Mutating a nanobody against a dinitrogenase iron-molybdenum cofactor biosynthesis domain

The target is a dinitrogenase iron-molybdenum cofactor biosynthesis domain-containing protein from the Bacteroidota/Chlorobiota group.

Target sequence: MKIAITATGNSLNSKVDSRFGRCSYFAVYDMDENQTKFIKNPNKEAAEGAGPAAVQLIAKQGVTQIISGEFGGKAKSILEDLNIQMIMLNGPEKSIQEVLDLMAINK

Starting nanobody, numbered sequentially along the chain: EVQLVESGGGLVQPGGSLTLSCAASGSTFSDLDFAWYRQAPGKKRELVAGIFEDSGAIYMDSVKGRFTISRDNAKNSVYLQMNSLRAEDTAVYYCAALDGAGGISVYWGQGTLVTVSS

Computed backbone of the complex, before any changes:
């Protein structure tokens, strides 16, 4: 099972990025292999369509869940159609590692 | 070793509200992260909401705006306020705790049943 988290940087100590389509990086965690890779978001600066493009990128990774702060309506609709569960972070900033530790409870 | 006891489940009509409680003992409560998970019949156990030691929270999209997770460090308790309940919220709800001190340890409660039925 694979999980994506939007990140402000390319390490586990980076913070969750509250923006889905315009995040700096996607952290892709493979729960079976216990490995995380970071993918720079090529569409961070896109004039439009950043949300749908981000969905396409993470869907290619085979993720079933995406953690971020906010999702745009177009991205949300596509994620629902693909059965990718959206999980939303509120409140103080959290590192990628902190979120992964909580998600690993149910492994 | 952490021990978790859930309470507050029951039968409620659609649109109703319930508050689930999770009482924790056996470790320093303020150092723990907590989550509520649920399992409906025939379905996988899924995250509902989580709360970090600093009260940061995560929510699955389908409950955001209806459910609120909170913690009271003075009472060693975690709560899930569930509003605008729907039939699809019917499940056994489990409290879980994550203790990262000295290595990652995970603890589960026994669960409390929530039935939403018209």
């Amino acid at each position: 099972m694979k999980i994506a988290i939007t990140a402000t940087g390319n390490s586990l100590n980076s913070k969750v990025d509250s923006r889905f389509g315009r995040c700096s990086y996607f952290a892709v965690y493979d729960m079976d292999e216990n490995q995380t890779k970071f993918i720079k978001n090529p569409n961070k600066e896109a004039a439009e369509g950043a949300g749908p493009a981000a969905v396409q990128l993470i869907a290619k990774q085979g993720v079933t869940q995406i953690i971020s702060g906010e999702f745009g309506g177009k991205a949300k609709s596509i994620l629902e159609d693909l059965n990718i569960q959206m999980i939303m972070l509120n409140g103080p900033e959290k590192s990628i590692q902190e979120v992964l530790d909580l998600m690993a409870i149910n492994k | 070793e952490v021990q978790l006891v859930e309470s507050g489940g029951g039968l409620v009509q659609p649109g109703g509200s319930l508050t689930l409680s999770c009482a924790a003992s056996g470790s320093t409560f303020s150092d723990l992260d907590f989550a509520w998970y649920r399992q409906a019949p025939g379905k996988k156990r899924e995250l509902v909401a989580g709360i970090f030691e600093d009260s940061g929270a995560i929510y699955m999209d389908s409950v955001k705006g209806r459910f609120t997770i909170s913690r009271d460090n003075a009472k060693n308790s975690v709560y899930l306020q569930m509003n605008s309940l729907r039939a699809e919220d019917t499940a056994v709800y489990y409290c879980a705790a994550l203790d990262g001190a000295g290595g990652i340890s995970v603890y589960w409660g026994q669960g409390t049943l929530v039935t939403v039925s018209s």

All structures and binding outcomes here are computed predictions, not measurements.

The first step makes G50L in CDR2 of the starting nanobody, which is the parent until a variant outranks it. Under this mutation, interaction with the target is predicted to be strongly disfavored. Binder G50 only grazes L102 on a target helix, and with leucine no reliable complex emerges, perhaps because the gap is too narrow for a side chain.

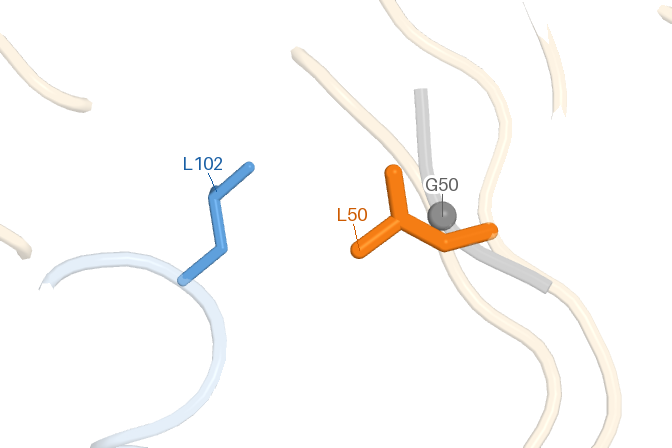
G50L beside target L102, with the old side chain in gray, the new one in orange and the target in blue. Each close-up shows one of several predicted models, with close polar atoms joined by dashes; only those that persist from model to model count as bonds in the text.

F52R, also in CDR2, strongly disfavors predicted binding. The parent's phenylalanine lies against target K94, E98, V99 and L102, while the arginine variant cannot be placed with confidence. Arginine could in principle pair with target E98, but this largely nonpolar seat seems to need the ring.

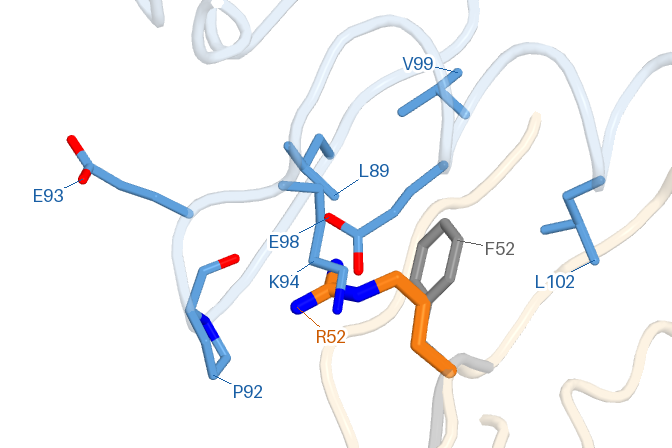
F52R laid onto the parent's pose, near target K94, E98, V99 and L102.

The G50E variant is expected to bind the target far more weakly. It has no dependable pose, plausibly because glutamate brings both bulk and charge next to the hydrophobic target L102.

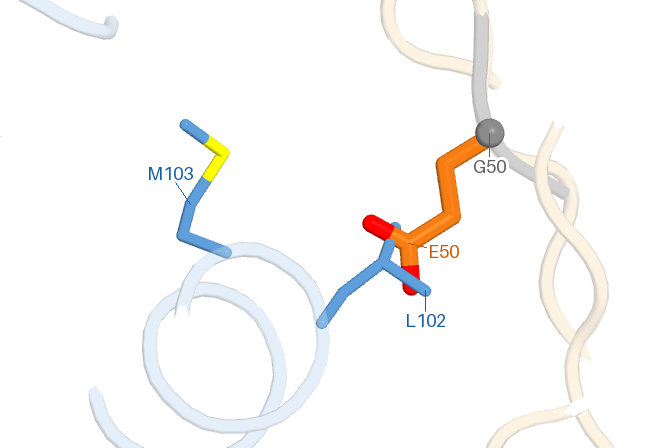
G50E laid onto the parent's pose, near target L102 and M103.

Carrying I58D in CDR2, the binder is severely impaired in modelled binding. Isoleucine rests on target strand residues I87, M88 and L89 and reaches helix residue L102. With aspartate the pose becomes uncertain, probably reflecting the cost of stripping water from a charge in this greasy patch.

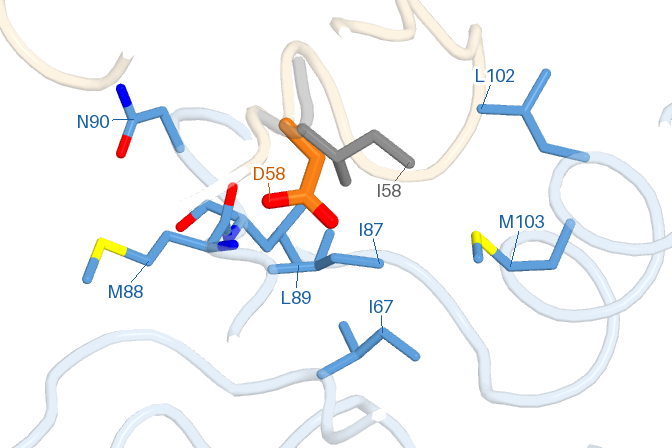
I58D laid onto the parent's pose, near target I87, M88, L89 and L102.

Under I58Q, predicted interaction is strongly disfavored, again without a reliable complex. Glutamine is neutral, so charge alone is unlikely to be the problem: the patch appears to reject polar groups.

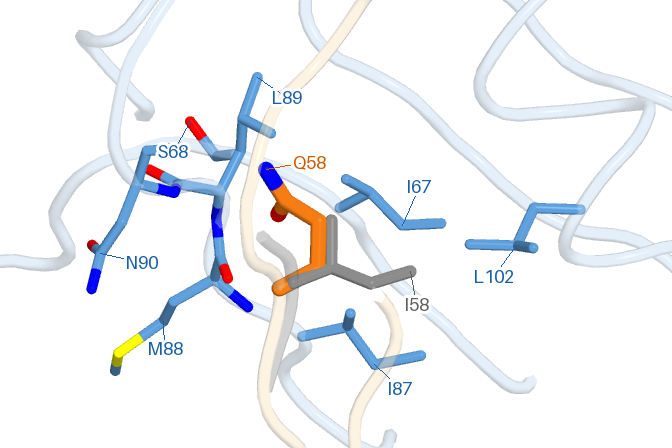
I58Q laid onto the parent's pose, near target I67, I87, L89 and L102.

Pairing D33I in CDR1 with D54L in CDR2 favors predicted binding, and this variant becomes the parent. Where D33 only brushes target L102, I33 packs against both L102 and D101, replacing an acid near the target's own acid with a nonpolar surface. L54 has no lasting contact, giving up the aspartate's packing on target P92 and its salt bridge to target K94, but binder S55 now meets that proline and makes a backbone hydrogen bond with that lysine. Binder F52 also reaches target L89. The contacts suggest I33 as the source of the gain, though neither mutation is tested alone.

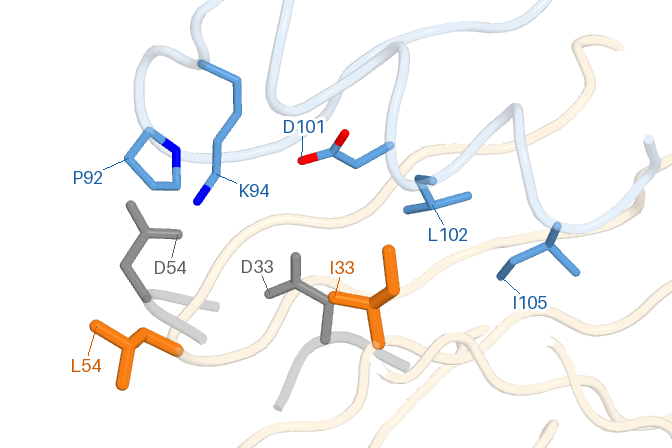
D33I and D54L with target P92, K94, D101 and L102.

The variant with G56N in CDR2 and V106T in CDR3 is computed to bind far more weakly. Binder position 106 touches target I105 either way. G56 skims target N90, P92 and K94, whereas N56 presses on K94, and the neighboring binder S55 loses both its contacts. A side chain at 56 may displace the loop, although V106T could share the blame.

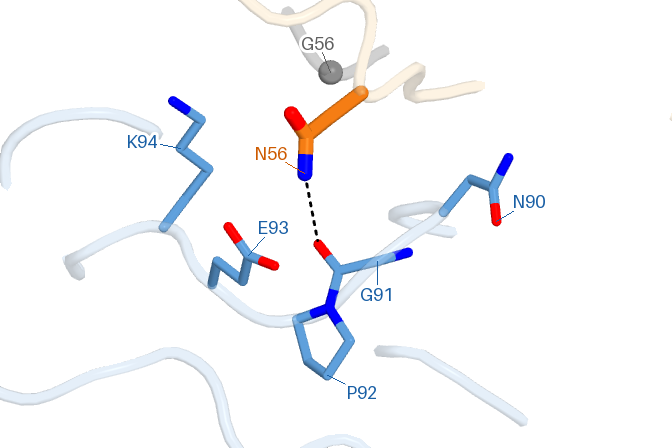
G56N beside target N90, P92 and K94.

Carrying I33D and E53Q, the binder is impaired in predicted binding relative to the parent. Binder position 53 has no steady contact before or after, while the restored aspartate loses the packing on target D101 and L102. This supports a hydrophobic residue at 33, without isolating its effect.

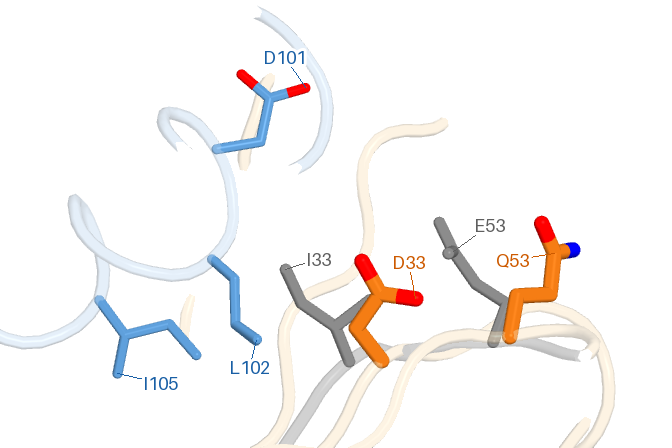
I33D and E53Q with target D101, L102 and I105.

With F52Y and G56D together, modelled interaction is strongly disfavored, and no trustworthy pose remains. Tyrosine adds a hydroxyl near target L89, V99 and L102, and aspartate adds bulk and charge near target P92. Either could be responsible.

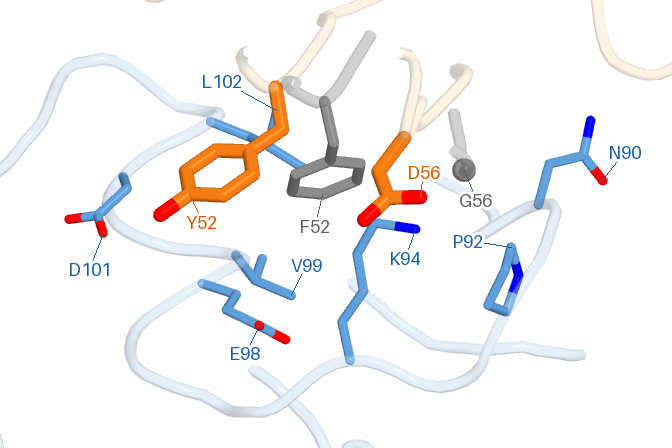
F52Y and G56D with target P92, K94, E98, V99 and L102.

Combining I33L with G50S strongly disfavors predicted binding. Both binder positions face target L102 in the parent, and the variant has no dependable placement. Earlier mutations at 50 suggest that even serine may be too large, but the changed branching at 33 cannot be cleared.

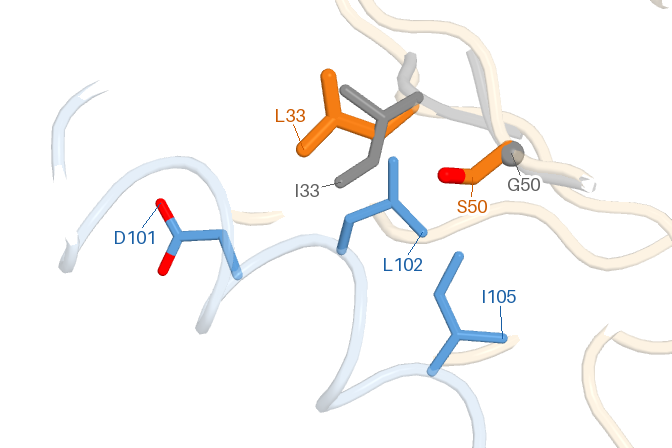
I33L and G50S laid onto the parent's pose, near target D101, L102 and I105.

The G56E variant is expected to bind far more weakly. Glutamate forms a salt bridge with target K94, but binder I33, F52 and S55 lose their packing on target D101, L89 and P92, respectively. One attractive charge pair apparently cannot pay for a poorer fit around it.

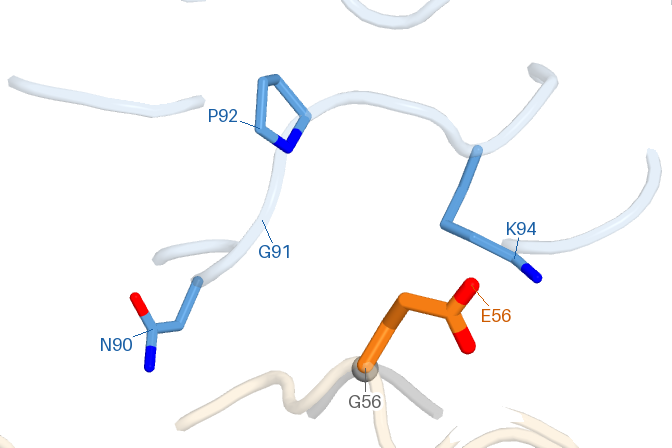
G56E beside target N90, P92 and K94.

Carrying G56V, the binder is greatly impaired in computed binding. Valine meets target L89, E93 and K94, yet binder S55 lets go of target P92 and K94. Polar, charged and nonpolar replacements all disturb S55, which suggests that the loop depends on glycine's small size or backbone freedom.

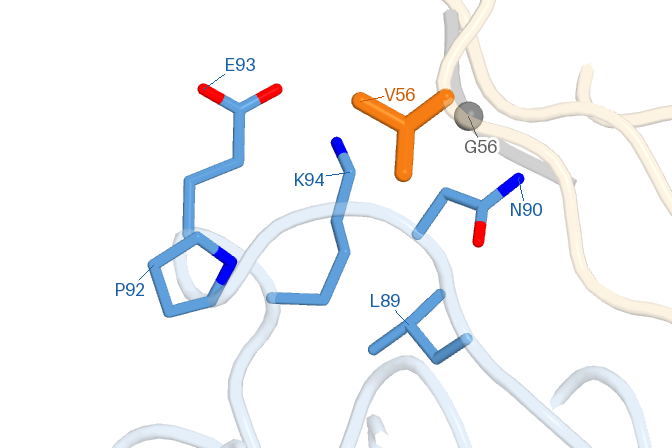
G56V beside target L89, P92, E93 and K94.

Under A35T in CDR1 together with F52M, predicted interaction is strongly disfavored and the pose is unresolved. Threonine may crowd target L102 and I105, which alanine only just reaches, and flexible methionine may be a poor substitute for the flat ring on the target helix. The step does not separate these effects.

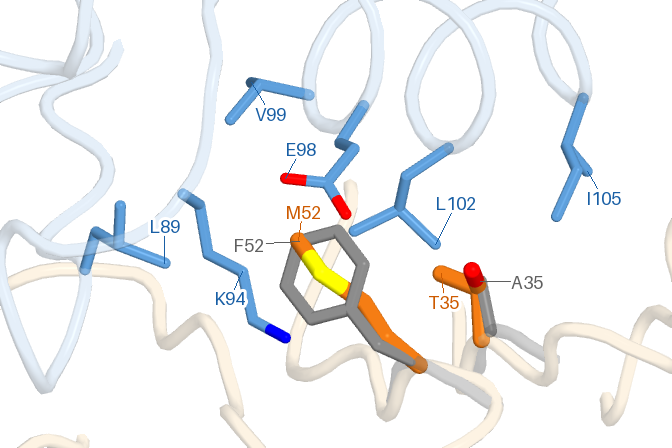
F52M and A35T with target L89, E98, V99, L102 and I105.

The pair A35D and I58L strongly disfavors modelled binding, leaving no reliable complex. Aspartate puts a charge by the nonpolar target L102 and I105, while leucine reshapes the side chain facing target I87, L89 and L102. The charge is the harsher change chemically, but this step alone cannot assign the loss.

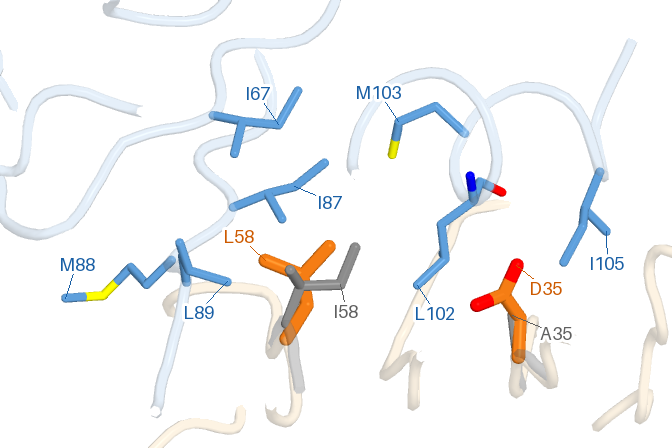
I58L and A35D laid onto the parent's pose, near target I87, L89, L102 and I105.

The variant with Y59Q in CDR2 and A96F in CDR3 is predicted to bind far more weakly, and its position on the target is uncertain. In the parent, Y59 shares a backbone hydrogen bond with target M88 and leans on target N90, while A96 lightly touches target I105. Glutamine could keep the backbone bond, so lost ring packing or crowding by phenylalanine is the likelier cause.

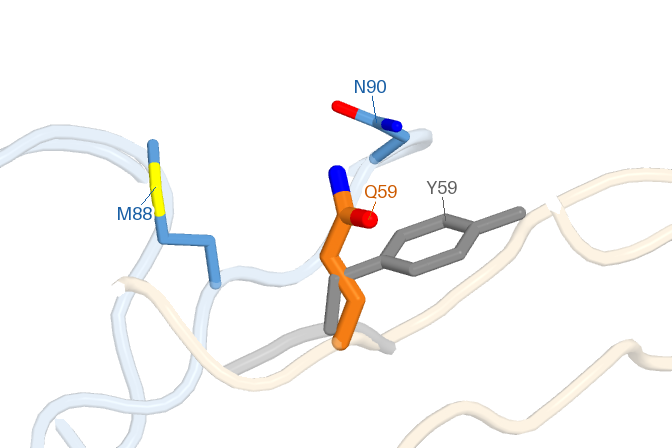
Y59Q beside target M88 and N90.

Carrying F52K, the binder is severely impaired in predicted binding. No credible pose replaces the ring's packing around target L89, V99 and L102. As with arginine, a flexible cation seems unsuited to this surface.

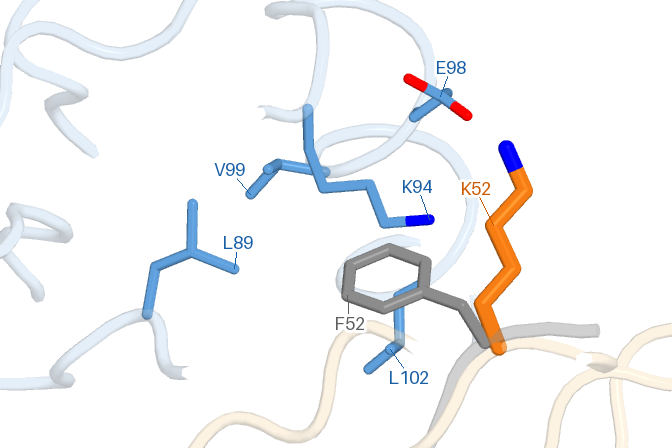
F52K laid onto the parent's pose, near target L89, K94, E98, V99 and L102.

Under I58F, computed interaction is strongly disfavored, with no settled pose. Phenylalanine is hydrophobic like isoleucine, so the space among target I87, L89 and L102 probably selects for size and shape too.

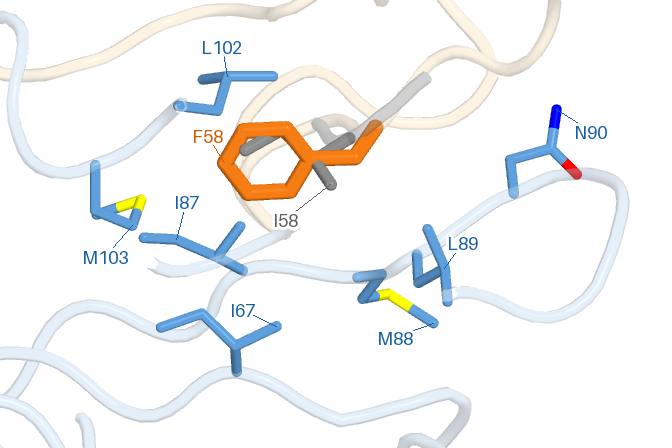
I58F laid onto the parent's pose, near target I67, I87, L89 and L102.

S55R with A57V in CDR2 disfavors predicted binding. R55 keeps the contacts with target P92 and K94, and V57 keeps the backbone hydrogen bond to target N90 while adding packing there. However, binder I33, F52 and Y59 lose touch with target D101, L89 and N90, respectively, which may outweigh the addition.

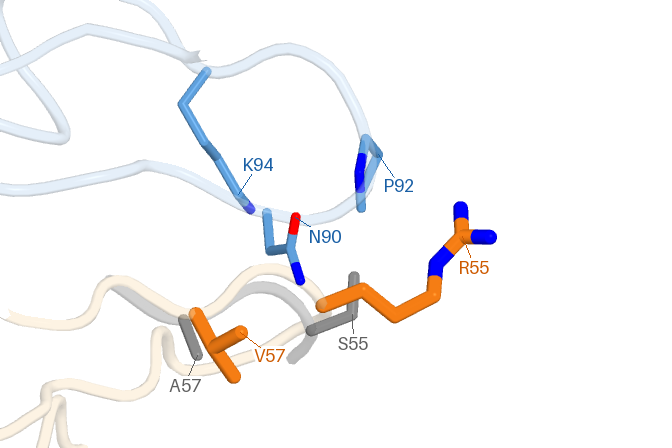
A57V and S55R with target N90, P92 and K94.

The variant with I58L alone is predicted to bind more strongly, and it becomes the parent. Leucine touches the same target I87, L89 and L102 as isoleucine, and binder F52 loses its contact with target L89, so the contacts do not explain the gain. Leucine's branching may simply fit better. The result also points to A35D as the damaging half of the earlier pair.

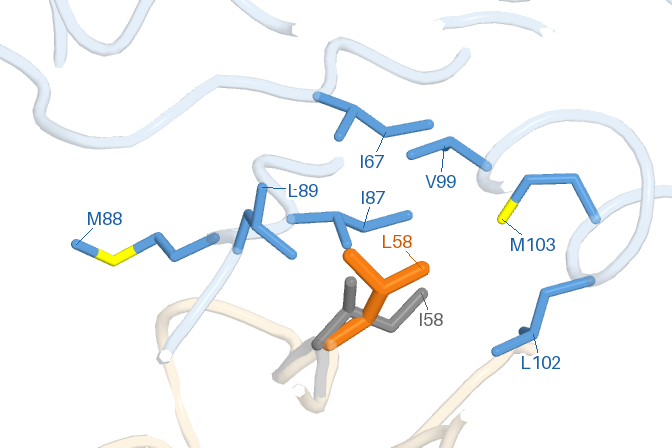
I58L among target I67, I87, L89 and L102.

The best design carries D33I, D54L and I58L, and its predicted binding is far better than that of the start, with a confidently modelled interface.

Final sequence: EVQLVESGGGLVQPGGSLTLSCAASGSTFSDLIFAWYRQAPGKKRELVAGIFELSGALYMDSVKGRFTISRDNAKNSVYLQMNSLRAEDTAVYYCAALDGAGGISVYWGQGTLVTVSS

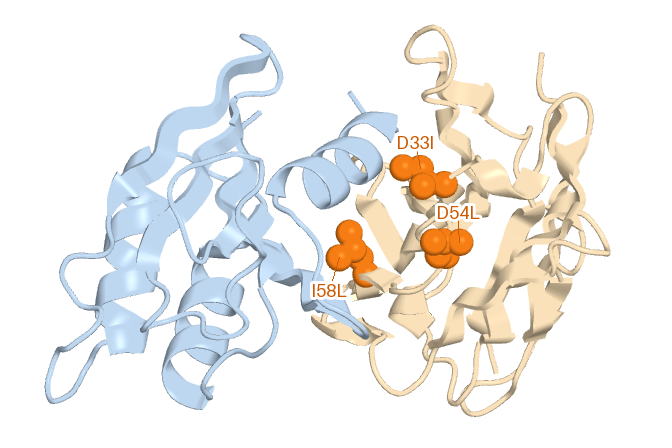
The final complex, with the target in pale blue, the binder in pale orange and the side chains that differ from the start as orange spheres.

The predictions favor a binder that covers the hydrophobic surface between the target's strand at I87 and L89 and its helix at V99 and L102. On the binder, this means phenylalanine at 52, a medium aliphatic residue at 58, preferably leucine, and probably isoleucine at 33. Around this core, binder A57, Y59 and D61 pair backbone to backbone with target N90, M88 and M86, and D61 forms a salt bridge with target K76. Binder L47 covers target I87 and M103, while binder Y37, L98, V106 and W108 surround target I105 with aromatic and aliphatic side chains, though most of these positions are untested.

The predictions also favor keeping the binder's small residues small, with glycine at 50 and 56 and alanine at 35. They disfavor positive charge at 52, polar or aromatic side chains at 58, and mutations that add a local contact, even a salt bridge, at the expense of the packing around it.